Mutating a minibinder against a PpiC domain-containing protein

The target is a PpiC domain-containing protein from Verrucomicrobiota.

Target sequence: MNLLPFCLLTSLLLCCGQGMMLRADTESDPTVGSSGEIELHQSDVLASLGTLGRVEKEALARDPSVLRQLVRSLLIQRVVMEEALSKQWDEEPSIQPLLKSVREAAITDSYLKFISRPPESYPSEGELKLAYENGRAALTVPRSFRLAQIFVADASGADKKLKTVQQRLKDDPDSFVRIARELSEEKESASRDGEIGWLTEQQIQPEILAQLPKLKMNVVSAPVRLKDGWHFLKLLDLREPFTPIFDQVRVQLAQRLRADKVRANMQSYMAELSHNHPVAVNEVELSKLLQEVPSPAAPAHP

Starting minibinder: MSLRELLDRLRRSANRRLSPEEREALERLADDADVIVIPDERDPDGRYYLFFTDDGILVVYVSGDTVEVPDVRLVRRR

Co-folded model of the target and the binder:
Amino acid sequence: MNLLPFCLLTSLLLCCGQGMMLRADTESDPTVGSSGEIELHQSDVLASLGTLGRVEKEALARDPSVLRQLVRSLLIQRVVMEEALSKQWDEEPSIQPLLKSVREAAITDSYLKFISRPPESYPSEGELKLAYENGRAALTVPRSFRLAQIFVADASGADKKLKTVQQRLKDDPDSFVRIARELSEEKESASRDGEIGWLTEQQIQPEILAQLPKLKMNVVSAPVRLKDGWHFLKLLDLREPFTPIFDQVRVQLAQRLRADKVRANMQSYMAELSHNHPVAVNEVELSKLLQEVPSPAAPAHP
Amino acid sequence: MSLRELLDRLRRSANRRLSPEEREALERLADDADVIVIPDERDPDGRYYLFFTDDGILVVYVSGDTVEVPDVRLVRRR
């Protein structure tokens, strides 16, 4: 349940004191649902929708019944709120600290978002192109290799298995898939004809990467020793490196630059605040408060 | 399904079919600011997904229903 739409909804009710003007506004703001005399208007639903993230908005696009559920929930929340107010629940002493906390959080969070927001013109086309040129190396998709393997673990019997694999590959190089399925000790690739899939240069261990320039396409390597055992490698395909062009990345790059600017503006604001409003902490009283903090419970059973 | 959950699932299995749930999540995440989608010039059904993570850029290649994610023992962590 989201409490933020509640504050916006009560603001609309405060306007009802001028009936003639409110009738014109009511005609431009149609009722979407009601429960008795309690009404939910289009503006109320739109305000609630404005608090949703992208994932929730996509759920609405896929299934219109989600909007009906939202409308029902908003109406029920208003009915509960009207009952609570009729009993003066908002004046309860146990509720007042919570209301103060929520009010203060709403004010400070909204203000921080406002002061950290970059101009709508940021990034400019020039700033965006400069960021792309400066970041080209980070955007380059490295060379990728499609690999298959037969793995022999460094365990009892490994020498015999290595000799068996080597001899079968020598006798019939086309038996790689059958050997992988029968003898390879890496189950995921063994169940897939030995195929590991596509790996970038950054994803491959250095010992394996060093062997790849020596391989011919579709020719099985000599066993490559790693700490876990031996790998017979087969290069199935190769993709050359490339750098995406500006137009392929411009939208996401712009979104990333705006997010980075928001963070930088926030950090600058907080740094300025801390400089202009030095904080004093009474370390003795802080230590006393720490003694009152409940200790996190240890796991109840080993 | 979150980006972290999707990546964890893809890392556990190499060269497999996407589940309907994983496909939907991947398509949703294509508009995420932390994701860049680049078509493969060699394969009209192929796309590179570049995921910006705290550890660097993770590259995942998708062609049709098949996703290609490496065996973890050959993968270098950053």

All structures and effects on binding here are computational predictions, not measurements.

The first step is R28F, in the binder's second helix. The starting design has no reliable placement on the target, so Arg28 has no contacts to assign. The mutant is predicted to bind better and becomes the baseline. Phe28 rests against target Glu58, probably using its ring to cover the carbon stem of that side chain.

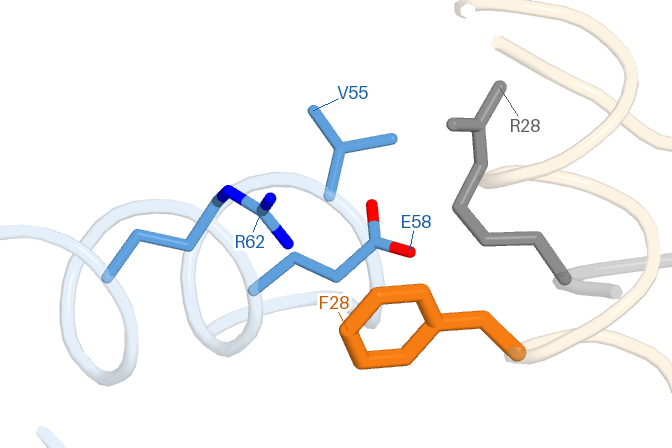
R28F near target Val55, Glu58 and Arg62, with the old side chain gray, the new one orange and target residues blue. Each close-up shows one of several predicted models, with close polar atoms joined by dashes; a bond that most other predictions lack is treated as absent in the text.

Next is I57V/D71F. Binder Ile57, in strand 4, lies against target Ala138 and Leu139, while Asp71, in strand 5, has no consistent partner. The pair roughly matches the baseline in predicted binding and is not kept. Val57 reaches only Ala138, and Phe71 grazes target Thr200 and Gln203. The binder shifts and loses contacts with target Glu58, Trp198 and Asp237, at no evident cost.

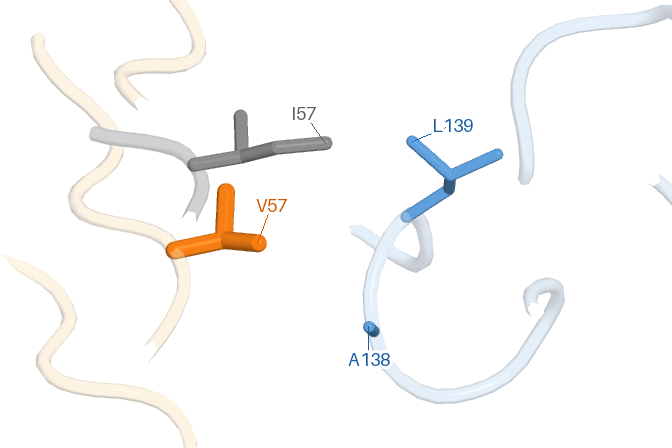
I57V beside target Ala138 and Leu139.

N15W/I57F revisits Ile57 and replaces Asn15, which hydrogen bonds from strand 1 to the backbone of target Trp198. The target is expected to be held about equally tightly, so the baseline stays. The binder shifts, Trp15 finds no lasting contact, and Phe57 only brushes target Ala138 and Leu139. Position 57 seems tolerant of different hydrophobic sizes.

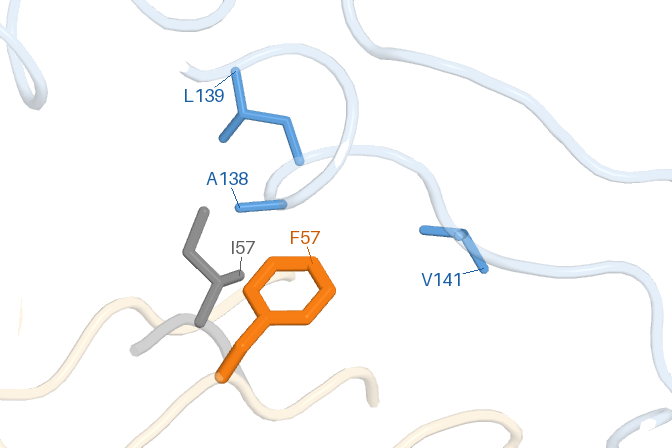
I57F with target Ala138, Leu139 and Val141.

G56N/E68R changes a loop glycine with no regular contact, plus Glu68 in strand 5, which touches and hydrogen bonds to target Trp198 and forms a salt bridge with target Arg239. Predicted binding is worse, and the pair is dropped. The variant cannot be placed reliably. Repulsion between Arg68 and Arg239 is a plausible cause, though losing the flexible glycine may also matter.

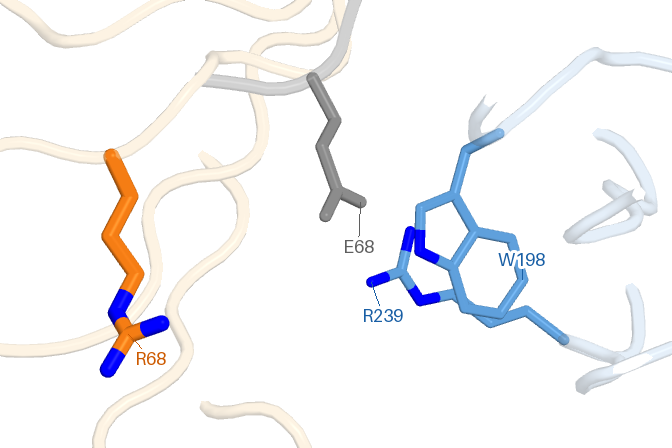
E68R overlaid on the baseline pose, with target Trp198 and Arg239.

In I36T/V59I, the outgoing Ile36 of strand 2 sits against target Val249 and Gln252, and Val59 of strand 4 against target Val141. This pair outperforms the baseline in the prediction and is carried forward. Thr36 hydrogen bonds to Gln252 and the backbone of target Gln248, while Ile59 stays on Val141. The binder shifts, adding a hydrogen bond from Asp34 to target Gln255, packing of Phe52 on Val249, and a salt bridge from Asp54 to target Arg256. The new seating may matter as much as either side chain.

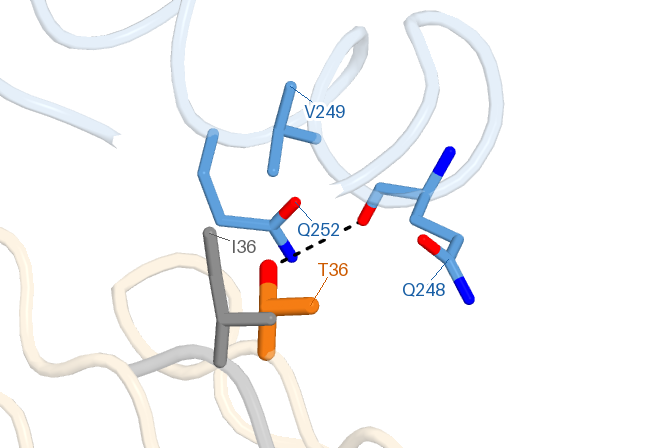
I36T among target Gln248, Val249 and Gln252.

Y48L/F52L replaces two aromatics in strand 3. Tyr48 covers target Val141 and Phe242, and Phe52 covers target Leu139, Val249 and Gln252. With these mutations, the modelled hold is far weaker, and the baseline stands. No dependable pose remains, suggesting that leucine cannot supply the broad surface of a ring at one or both sites.

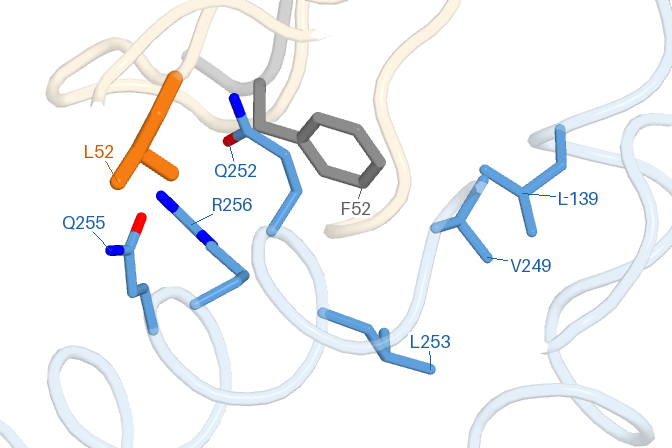
F52L with target Leu139, Val249, Gln252, Leu253, Gln255 and Arg256.

Then comes E24A/Y61E. Glu24, in helix 2, skims target Arg62, and Tyr61, in strand 4, lies along target Arg239. The computed result is worse, so neither is kept. Ala24 has no stable contact, while Glu61 forms a salt bridge with Arg239. An exposed charge pair competes with water and may be worth less than a ring against arginine, although E24A could share the blame.

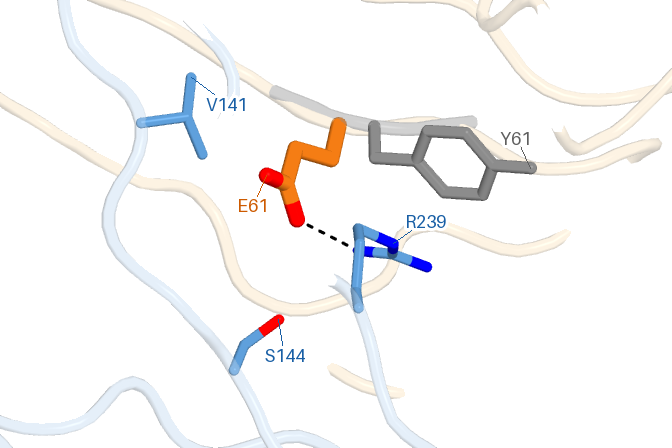
Y61E near target Val141, Ser144 and Arg239.

E68K/V69I alters neighbors in strand 5, both now in light contact with target Trp198 and Arg239. The variant underperforms the baseline in predicted binding and is set aside. Lys68 leans on Trp198, and Ile69 grazes target Gln203. Binder Asp40 gains a salt bridge to Arg239, but binder Arg42 also nears that positive charge, and Asp34 loses its hydrogen bond. Both steps placing a cation at 68 fare worse, which hints that an acid suits it, though neither isolates the change.

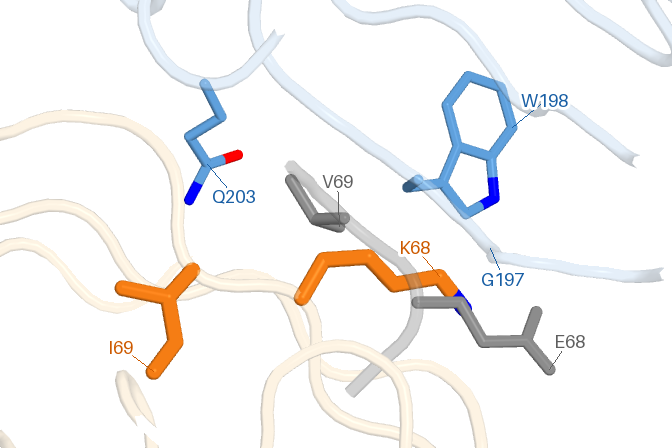
V69I and E68K with target Gly197, Trp198 and Gln203, the previous binder overlaid on the new pose.

T36V/R78G removes the Thr36 hydroxyl that bonds to target Gln248 and Gln252, along with a terminal arginine that has no regular partner. The target should be held about as tightly, by the prediction, and the baseline is unchanged. Val36 packs against Gln252, while hydrogen bonds from binder Asp34, Val35 and Arg42 also disappear. These polar contacts look dispensable.

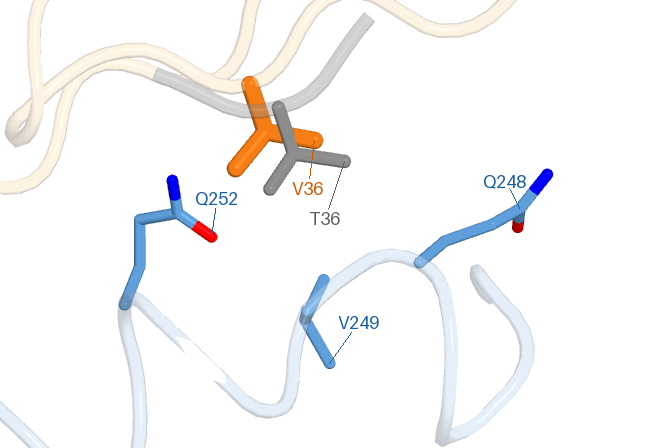
T36V beside target Gln248, Val249 and Gln252.

The next step is N15F/L58P/Y61H/D71L. Asn15 contacts target Gly197 and Trp198, Tyr61 rests on target Arg239, and the Asp71 backbone bonds to target Gln203. Leu58 has no persistent target contact. Computed binding is far worse, and the set is discarded. There is no trustworthy pose. Proline lacks a backbone NH and could disrupt strand 4, but the other mutations may contribute.

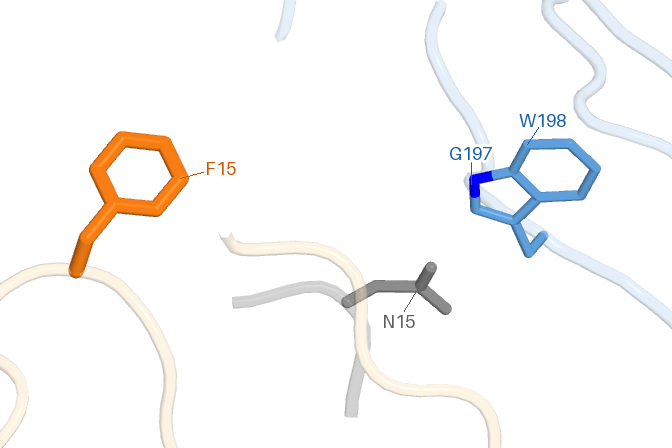
N15F overlaid on the baseline pose, with target Gly197 and Trp198.

L50G/F52M returns to strand 3, where Leu50 lightly touches target Leu139, Pro244 and Val249, and Phe52 sits on target Leu139, Val249 and Gln252. The pair falls far below the baseline in the prediction and is not adopted. The binder has no convincing placement. Glycine may destabilize the strand, and flexible methionine may be a poor substitute for the ring.

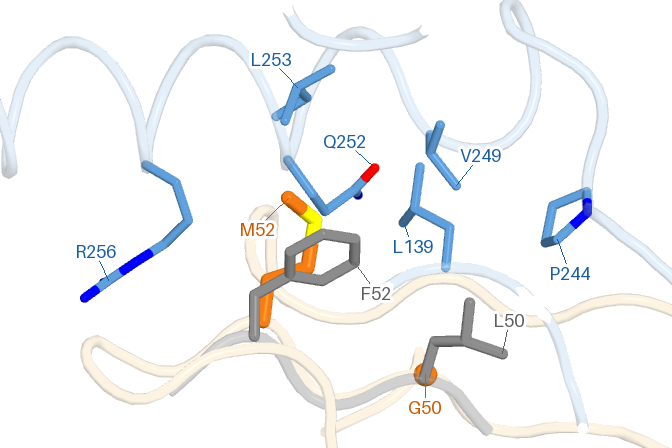
F52M and L50G overlaid on the baseline pose, with target Leu139, Pro244, Val249 and Gln252.

With L29I/D34S, the residues replaced are Leu29, which meets target Arg54 from helix 2, and loop residue Asp34, which hydrogen bonds to target Gln255. The expected hold is tighter, making this the baseline. Ile29 has no sustained contact, Ser34 just reaches target Gln252 and Gln255, and binder Asp54 loses its salt bridge to target Arg256. The contacts do not explain the gain.

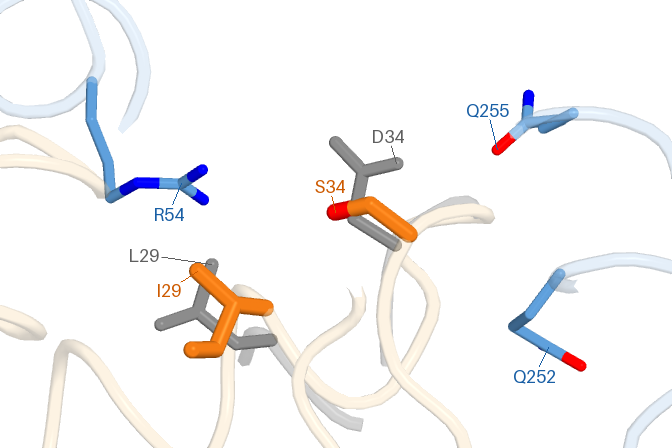
D34S and L29I with target Arg54, Gln252 and Gln255.

F28Y/F52E/I59N/L74K follows. Phe28 lies against target Arg54 and Glu58, Phe52 against target Leu139, Val249 and Gln252, and Ile59 against target Val141. Leu74 has no fixed partner. Predicted binding is far worse, so the baseline stays. No reliable pose emerges, probably because charged or polar groups at 52 and 59 are costly to bury against hydrophobic residues.

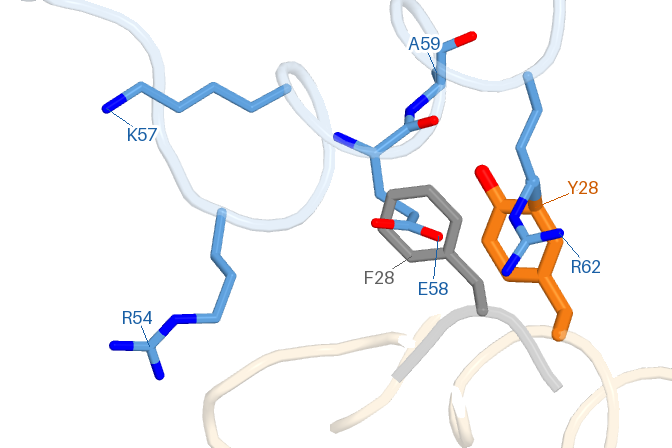
F28Y near target Arg54, Lys57, Glu58, Ala59 and Arg62.

P70V/R73K changes strand 5, where Pro70 brushes target Thr200 and Arg73 brushes target Gln202. It beats the baseline in modelled binding and is kept. Val70 and Asp71 settle against target Pro142, while Lys73 lies on target Ala138 and hydrogen bonds to the target backbone at Ala137 and Thr140. Binder Gly56 and Arg77 pick up target Arg256 and Arg263, respectively, as Asn15 loses its contacts. Valine suits strands better than proline, which may help this stretch align with the target.

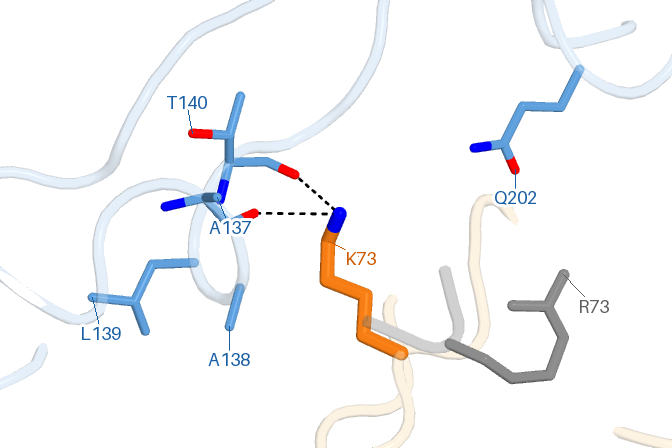
R73K with target Ala137, Ala138, Leu139, Thr140 and Gln202.

In L6F/D31E/T36V/G46A, only Thr36 starts with a regular contact, a hydrogen bond to the backbone of target Gln248. The target is predicted to be held more tightly, and the set is adopted. Val36 fits against target Val249 and Gln252, while the other three still lack steady contacts. Packing may help, but T36V brought no gain alongside R78G, so the changed background or effects within the binder could be responsible.

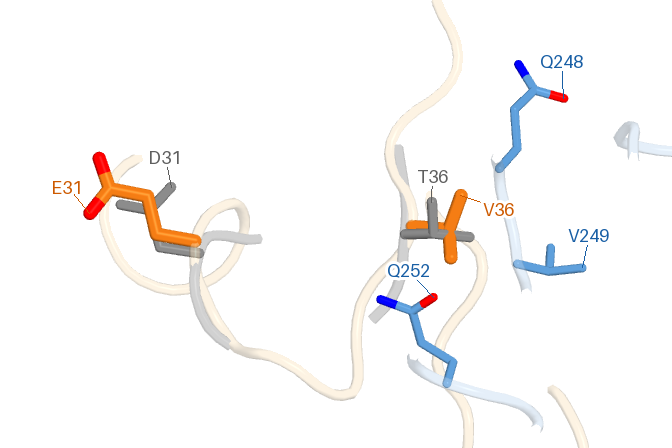
T36V and D31E, with target Gln248, Val249 and Gln252.

That variant is the best overall, with a confidently modelled interface and far better predicted binding than the start. Its net mutations are L6F/R28F/L29I/D31E/D34S/I36V/G46A/V59I/P70V/R73K.

Final minibinder: MSLREFLDRLRRSANRRLSPEEREALEFIAEDASVVVIPDERDPDARYYLFFTDDGILIVYVSGDTVEVVDVKLVRRR

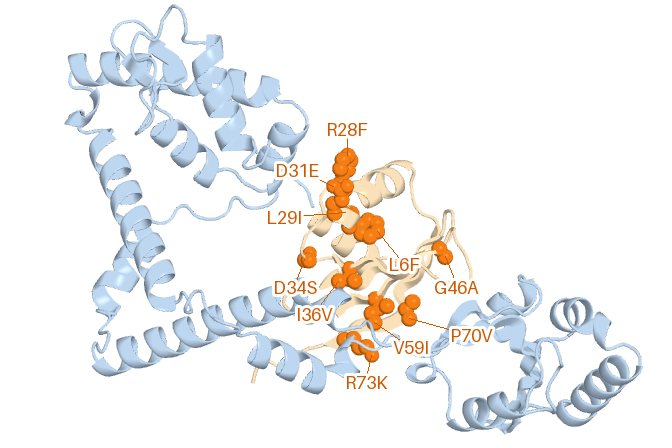
The final complex, with the target pale blue, the binder pale orange and side chains that differ from the start as orange spheres.

The predictions favor a binder whose strands present a hydrophobic face. That means aromatics at 48 and 52 for target Leu139, Val141, Phe242 and Val249, with branched aliphatic residues around them: Val36 on target Val249 and Gln252, Ile38 on target Phe242 and Pro244, Ile59 on target Val141, and Val70 on target Pro142. Threonine also serves at 36.

Around that face, they favor Tyr61 and an acidic residue at 68 beside target Arg239, and Lys73 reaching the backbone of target Thr140. The final model also pairs binder Asp32 with target Arg54 and binder Arg42 with target Asp237, though neither position was varied. The changes to avoid, all inferred from combined mutations, are losing the rings at 48 and 52, a positive charge at 68, glutamate at 61, polar residues at 52 and 59, and glycine at 50 or proline at 58 within the strands.